How does a small antibody domain grip a partly greasy surface that is ringed by charges of both signs? That was the problem posed by a plasmid stabilization system protein from Gammaproteobacteria. The site combined a strand, offering nonpolar side chains and backbone hydrogen bonds, with a neighbouring helix that carried both acids and bases.

The target had this sequence: MPCEIVWLPSAARDVDRLRSCIKSENPLAAQRAAKRIIEGVNIPQENPEAGAPVAGFIDYRVLMLTFGAGEYIIRYRRETVTRVVIIRVSHSKEDNF

The binder, a nanobody, started as: QWQLVESGGGLVQAGGSLRLSCTASGFTLSALSSGWYRQTAGNEREWVAWISSSGRTKYADSVKGRFTISRDNAKNTVYLQMNSLKPEDTAVYYCAAHGWDPESDRVVSYWGQGTPVTVSS

Predicted complex (target, then binder):
């Protein structure tokens, strides 16, 4: 069955930050972006192995989701066989992934 | 409706090369991030390589310098060129595409059914 998703406060703040950056230019695009980021956690919820492993960090993974002209990067950890923790969210313009 | 079909797998001797192909239908592959994974019996899938919609690439450490991912947008196809193959590269190789699909307006995770690769010593 799908994993339990746990959001660290850092990841929740990341989503709010990313939405705020877009909102000043296009509020409708900001709302859509936040929704798509949140929907993106369905991927590691259903398939925790979809993200690329992070070298040197056991159980940490990075998943890249295309959004428009860029990518959102979800950093997560598989804490247990049934639990995934969302650690950070970033955009490719602010991350050198 | 949508489909990802891998091809190009087979039996090859160590030191040899194979080129895997993954052709998408029912969606535009270049709108998504796509990649290759591999799986051996009894293990979880291992990420191998990704290519973003903008063409940025990333590789697992175990394949860097030997494997190259590329995409042909006109053919709606992503490739994995595998050189200097080793017996530990033996696996079923899967392609996948992830991201927001503008045609369906949904975040999607599409997976192929896999193509087996056997590298003999």
């Amino acid at each position: 069955m799908p994993c339990e998703i746990v959001w660290l406060p850092s990841a929740a703040r990341d989503v709010d930050r990313l939405r705020s950056c877009i909102k000043s230019e296009n509020p409708l695009a900001a709302q859509r972006a936040a929704k798509r980021i949140i929907e993106g956690v369905n991927i590691p919820q259903e398939n925790p192995e979809a993200g690329a492993p992070v070298a040197g960090f056991i159980d940490y993974r990075v998943l890249m989701l295309t959004f428009g002209a860029g990518e959102y990067i979800i950093r997560y950890r598989r804490e247990t066989v049934t639990r995934v923790v969302i650690i950070r969210v970033s955009h490719s313009k602010e991350d050198n992934f | 409706q949508w489909q990802l079909v891998e091809s190009g797998g087979g039996l090859v001797q160590a030191g040899g090369s194979l080129r895997l192909s993954c052709t998408a239908s029912g969606f535009t592959l270049s709108a998504l991030s796509s990649g290759w994974y591999r799986q051996t019996a009894g293990n979880e899938r291992e990420w191998v390589a990704w290519i973003s919609s903008s063409g940025r690439t990333k590789y697992a450490d175990s394949v860097k310098g030997r494997f190259t991912i590329s995409r042909d947008n006109a053919k709606n196809t992503v490739y994995l060129q595998m050189n200097s193959l080793k017996p530990e590269d033996t696996a079923v190789y899967y392609c996948a595409a992830h991201g927001w699909d503008p045609e369906s307006d949904r975040v999607v995770s599409y997976w192929g059914q896999g193509t087996p690769v056997t590298v003999s010593s």

All the structures and outcomes described here were computed, and none was measured in an assay. Residues are numbered sequentially along each chain, without an antibody numbering scheme. Each step altered the best binder so far, the incumbent, and was compared with it.

The first step paired p.Ser53Leu in CDR2 with p.Val107Tyr in CDR3. Ser53 had rested against target Thr66 and hydrogen-bonded to Glu71, while Val107 lay on the target helix at Arg36, Glu39 and Ile43. The variant was a far poorer predicted binder and was dropped. It could not be placed reliably on the target. The larger side chains may have crowded the interface, but their effects could not be separated.

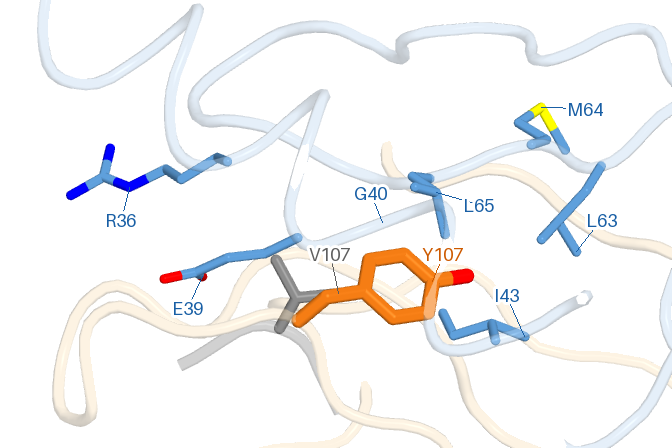
The p.Val107Tyr substitution is overlaid on the earlier pose, with the old side chain gray, the new one orange, and target residues including Arg36, Glu39 and Ile43 blue. Each close-up shows one of several predicted models, with close polar atoms joined by dashes; the text goes by what most predictions agree on, which may be fewer bonds.

Next came p.Leu32Phe in CDR1, where the leucine had only grazed target Thr66. Predicted affinity increased, and this variant became the incumbent. The phenylalanine also just brushed Thr66, but binder Trp100 and Val107 both gained contact with target Phe67, while Val107 left Ile43. The benefit may therefore have been indirect, through a shift in CDR3.

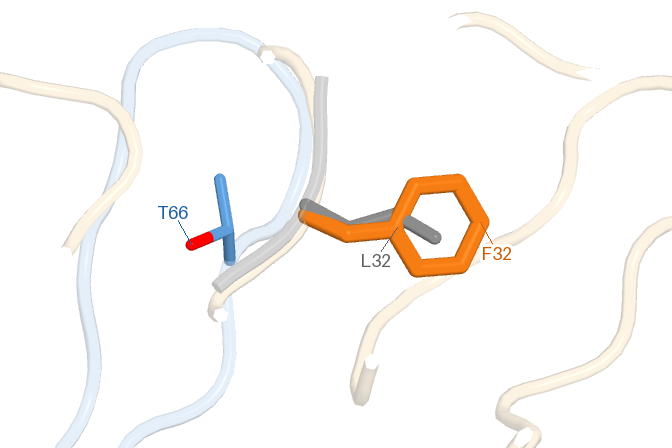
The p.Leu32Phe substitution is shown beside target Thr66.

The third step, p.Arg56Ser, replaced a CDR2 arginine that hydrogen-bonded to the backbone of target Phe97. It was predicted to destabilize the complex severely, so the arginine stayed. No dependable bound arrangement emerged. Serine was plausibly too short to reach or cover this part of the target.

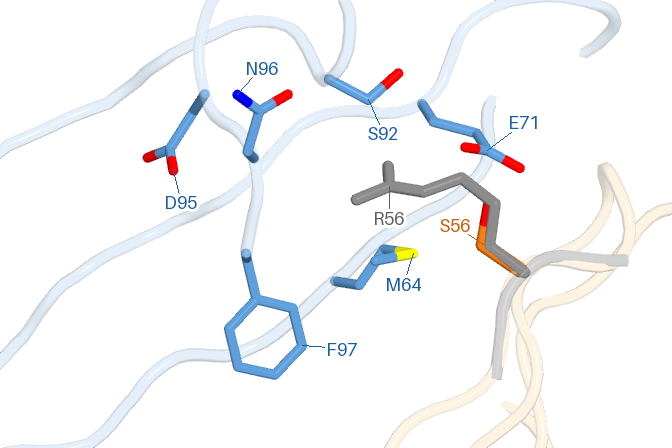
The p.Arg56Ser substitution is laid onto the earlier pose near target Met64, Glu71 and Phe97.

Also in CDR2, p.Trp50Met changed a residue that spread across target Gly51, Ala52, Val62, Leu63, Met64 and Phe97. Predicted affinity decreased sharply, and the incumbent stood. Of those partners, methionine kept only Met64. Binder Trp100 also lost its backbone hydrogen bond to target Thr66, although binder Ser53 gained a bond to that residue. A slim, flexible chain apparently could not replace the broad face of an indole, despite being nonpolar.

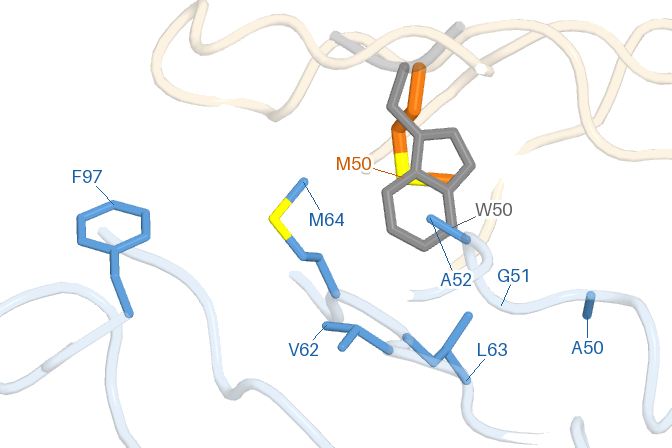
The p.Trp50Met substitution faces target Gly51, Ala52, Val62, Leu63, Met64 and Phe97.

The fifth step combined p.Ser53Leu with p.His98Asn. Ser53 had touched target Thr66 and bonded to Glu71 through both backbone and side chain, and His98, in CDR3, had leaned on target Leu63. The pair was predicted to diminish binding greatly and was set aside, with no trustworthy model of the complex. Leu53 had now appeared in two much poorer variants, which suggested limited room there, though it had not been tested alone.

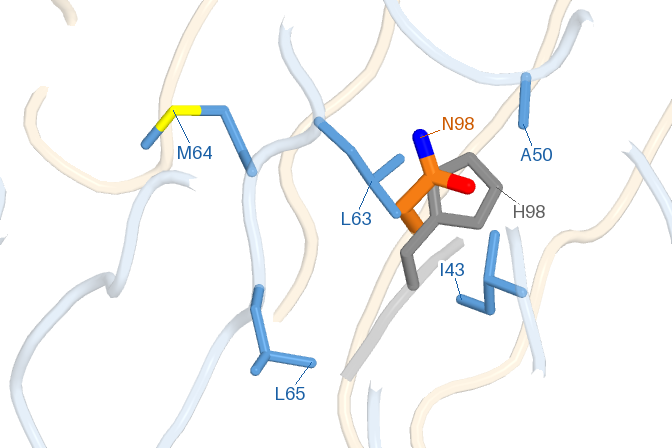
The p.His98Asn substitution is shown with target Ile43, Leu63 and Met64.

Then came p.Ser104Ile, at a CDR3 position with no persistent contact with the target. The result was a better predicted binder, and the isoleucine was carried forward. It found no lasting partner either, so the contacts did not explain the gain.

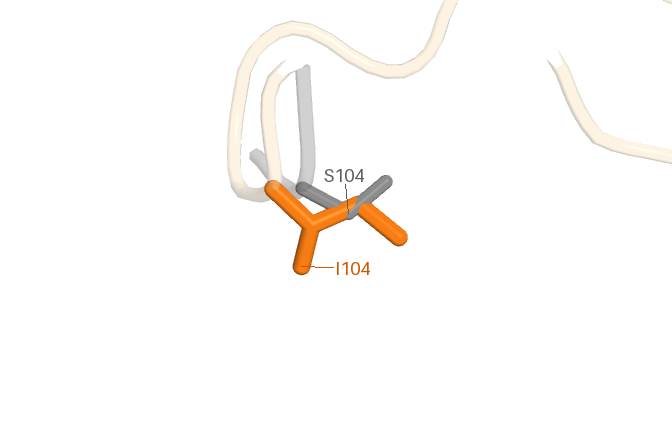
The p.Ser104Ile substitution is shown with no target residue close enough to draw.

In the seventh step, p.Trp100Glu replaced a CDR3 tryptophan that lay against target Arg36 and Phe67 and shared a backbone hydrogen bond with Thr66. This was predicted to destabilize the complex strongly, and the tryptophan remained. Yet glutamate kept all those contacts and added a salt bridge to Arg36, and further contacts appeared elsewhere. The contacts alone did not account for the loss. Perhaps stripping water from a short acidic side chain cost more than the bridge repaid.

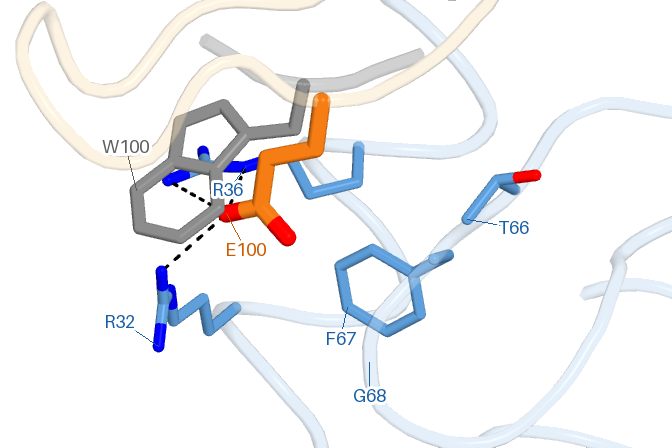
The p.Trp100Glu substitution sits among target Arg36, Thr66 and Phe67.

The eighth step, p.Ser53Gly, removed the CDR2 side chain that met target Thr66 and Glu71. It was predicted to boost binding and gave a new incumbent. Glycine hydrogen-bonded to Thr66 through its backbone, and binder Arg45, His98 and Trp111 gained contacts with target Glu49, Ile43 and Asn47, respectively. In exchange, binder Trp100 lost its backbone bond to Thr66, and binder Asp105 its salt bridge to target Arg36. A smaller, more flexible residue may have let the nanobody settle differently, consistent with the crowding suspected for leucine.

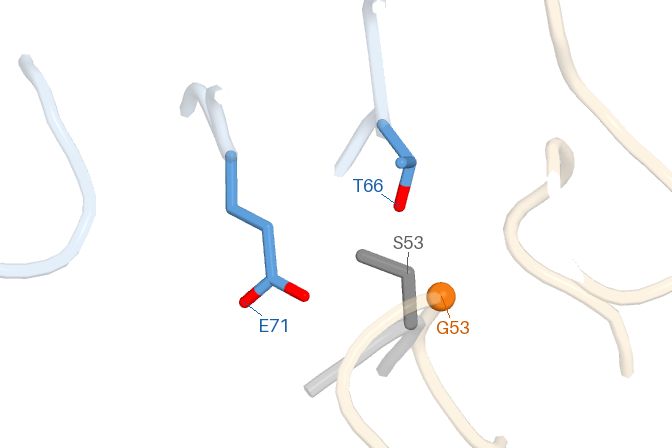
The p.Ser53Gly substitution is shown next to target Thr66 and Glu71.

With p.Arg106Lys, one base replaced another at a CDR3 position that only skimmed target Glu39. Predicted affinity was essentially unchanged, and the incumbent stayed. Lysine made the same glancing contact, as might be expected of a conservative change at the rim.

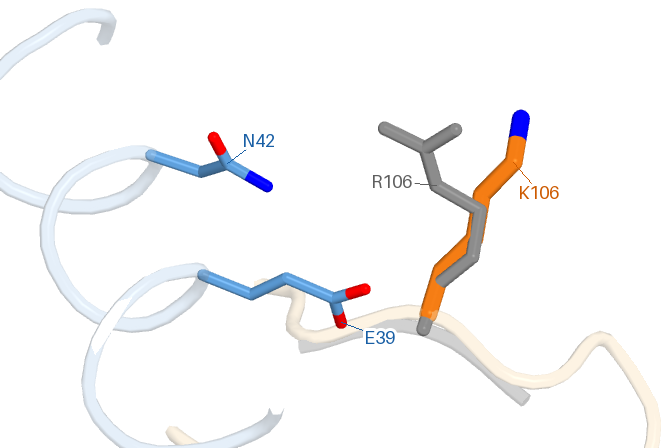
The p.Arg106Lys substitution lies near target Glu39 and Asn42.

The tenth step, p.Arg106Tyr, replaced that same lightly engaged arginine with a neutral ring. The variant was neither a better nor a poorer predicted binder and was not kept. Tyrosine likewise only brushed target Glu39, while contacts elsewhere were both gained and lost. The positive charge here seemed to matter little.

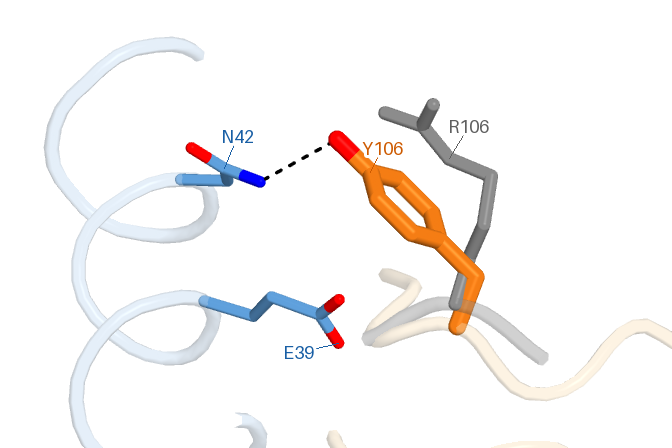
The p.Arg106Tyr substitution is drawn with target Glu39 and Asn42.

The next step joined p.Ser52Gly and p.Arg56Leu in CDR2. Ser52 had pressed on target Met64 and hydrogen-bonded to Glu71, while Arg56 by now made only faint contact with target Met64, Glu71 and Ser92. Predicted affinity increased, and both substitutions entered the incumbent.

Leu56 nestled against Met64 and Glu71, whereas Gly52 hardly touched the target. Binder Ser33 reached target Leu65 and binder Lys58 bonded to target Asn96, while framework contacts with target Arg61 and Pro53 were lost. Leucine may have supplied nonpolar cover for Met64 that serine at position 56 could not, but neither substitution could be credited alone.

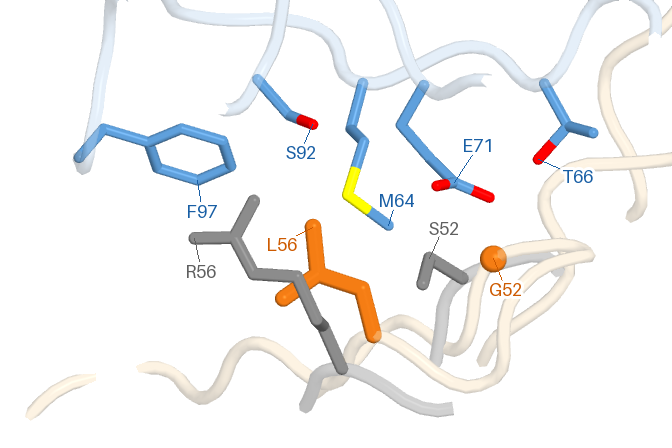
The p.Arg56Leu and p.Ser52Gly substitutions are shown with target Met64, Thr66 and Glu71.

The twelfth step, p.Ser109Arg, lengthened a CDR3 residue that lightly touched target Ile43 and Asn47. It was predicted to diminish binding substantially, so serine was retained. The arginine lay against target Ile43 and Ala50, and binder His98 gained contacts with the target strand, but framework Arg45 lost both its packing and its salt bridge with target Glu49. A bulky cation may have disturbed that neighbouring pair.

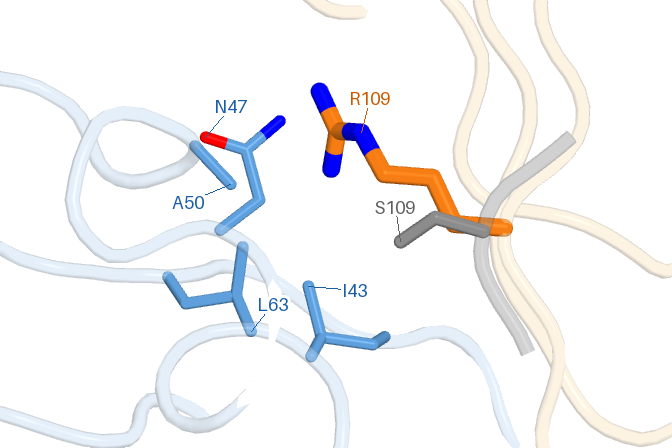
The p.Ser109Arg substitution appears beside target Ile43, Asn47 and Ala50.

Back in CDR2, p.Gly52Leu added a side chain where glycine had made marginal contact with target Met64, Thr66 and Glu71. This gave a much poorer predicted binder, and glycine stayed. Leucine did pack against Met64 and Glu71, and new hydrogen bonds formed elsewhere. However, binder Ser33, Arg45 and Trp50 lost their packing with target Leu65, Glu49 and Phe97, respectively. Where serine and glycine had both fitted, leucine probably acted as a wedge.

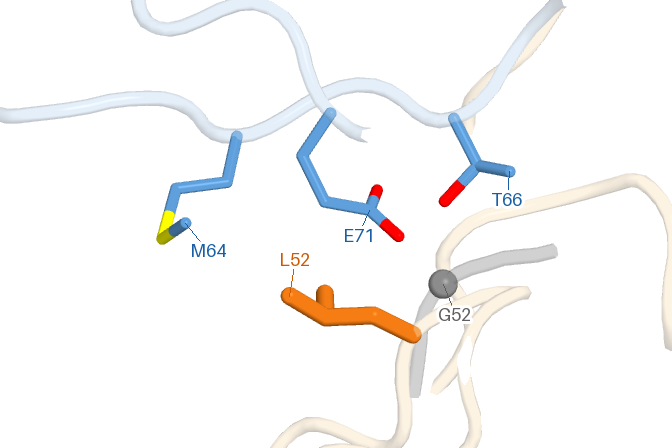
The p.Gly52Leu substitution faces target Met64, Thr66 and Glu71.

The fourteenth step, p.Trp100Lys, revisited the tryptophan resting on target Arg36 and Phe67. Predicted affinity held about level, and the incumbent was kept. Lysine still lay along Arg36 and formed a salt bridge with target Glu39, but it gave up Phe67 and came close to the like charges of target Lys35 and Arg36. These effects may have cancelled. The ring thus seemed dispensable in this background, and glutamate's earlier penalty may have reflected its negative charge or shorter reach.

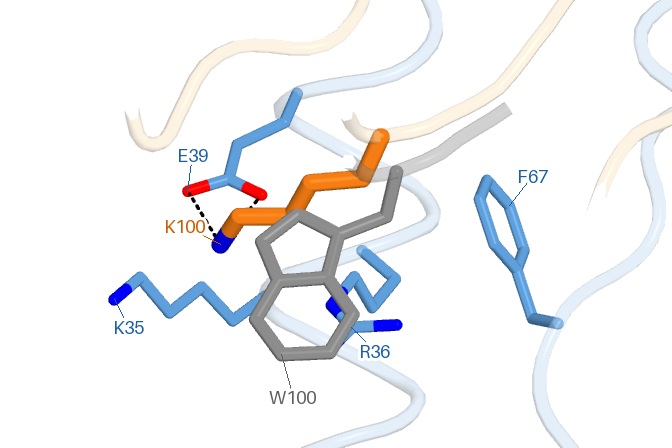
The p.Trp100Lys substitution is shown among target Lys35, Arg36, Glu39 and Phe67.

Another step coupled p.Ser33Trp with p.Trp100Gln. Ser33, in CDR1, had hydrogen-bonded to the backbone of target Met64 and touched Leu65, while Trp100 again began on target Arg36 and Phe67. The combination was predicted to destabilize the complex greatly and was discarded. Its binding geometry remained uncertain. An indole may not have fitted so close to the target strand, though the glutamine could also have contributed.

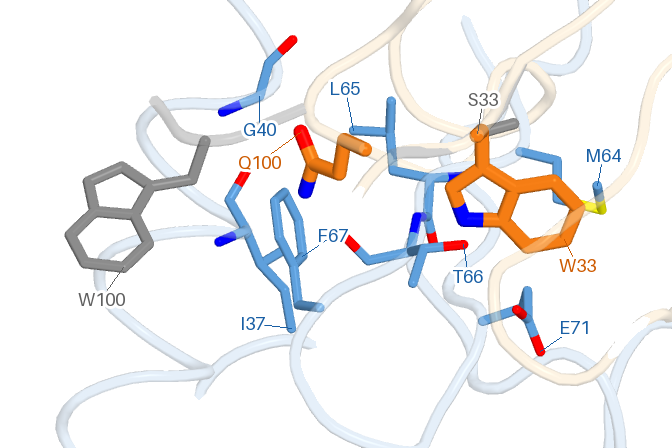
The p.Ser33Trp and p.Trp100Gln substitutions are overlaid on the earlier pose near target Met64, Leu65, Thr66 and Phe67.

The sixteenth step, p.Asp105Gly, removed a CDR3 carboxylate that formed a salt bridge with target Lys35. It was predicted neither to boost nor to diminish binding appreciably, and aspartate remained. Glycine had no stable target contact, and binder Val107 slipped off target Arg36. The bridge was probably worth little, as is common for ion pairs exposed to water.

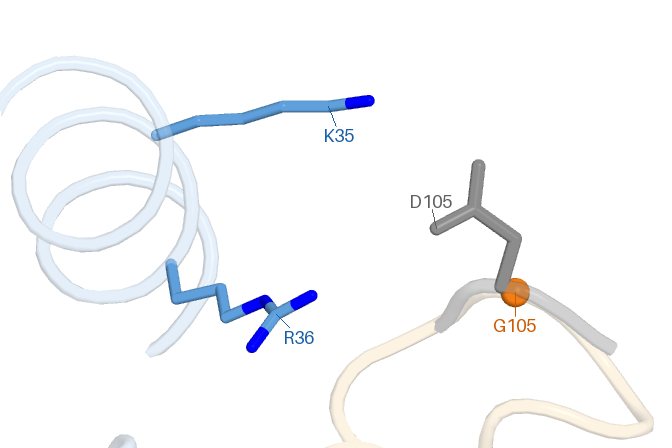
The p.Asp105Gly substitution is drawn near target Lys35 and Arg36.

The best design overall was therefore the incumbent from the eleventh step, carrying p.Leu32Phe, p.Ser52Gly, p.Ser53Gly, p.Arg56Leu and p.Ser104Ile. It was a far better predicted binder than the start, and its interface was modelled with confidence.

Its sequence was: QWQLVESGGGLVQAGGSLRLSCTASGFTLSAFSSGWYRQTAGNEREWVAWIGGSGLTKYADSVKGRFTISRDNAKNTVYLQMNSLKPEDTAVYYCAAHGWDPEIDRVVSYWGQGTPVTVSS

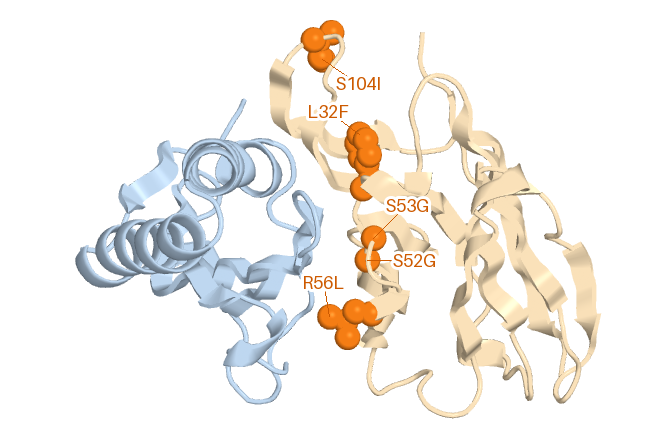
The whole final complex is shown with the target pale blue, the binder pale orange, and the side chains that differ from the start as orange spheres.

So what did this target want from a binder? The predictions favored a broad aromatic residue at binder position 50, covering the target from Val62 to Met64 and reaching Phe97. Beside it they favored very small residues at 52 and 53, with the backbone of Gly53 bonding to target Thr66 and Glu71. At 56 they favored a side chain long enough to cover target Met64, with leucine doing well in company with Gly52. In the final model, binder Ser33 also held the strand, Trp100 and Val107 spanned the target helix and Phe67, and framework Tyr37 and Arg45 engaged the target loop at Ala50 and Glu49. Phe32 and Ile104 helped for less evident reasons, while the charges at binder positions 105 and 106 appeared optional.

The predictions argued against shrinking Trp50, placing serine at 56 or an acid at 100, and adding leucine at 52 or arginine at 109. Bulk at 33, 53 and 107 was also suspect, although it was tested only in pairs. Overall, they favored keeping the nonpolar centre covered and its neighbours small over adding a salt bridge or a larger side chain.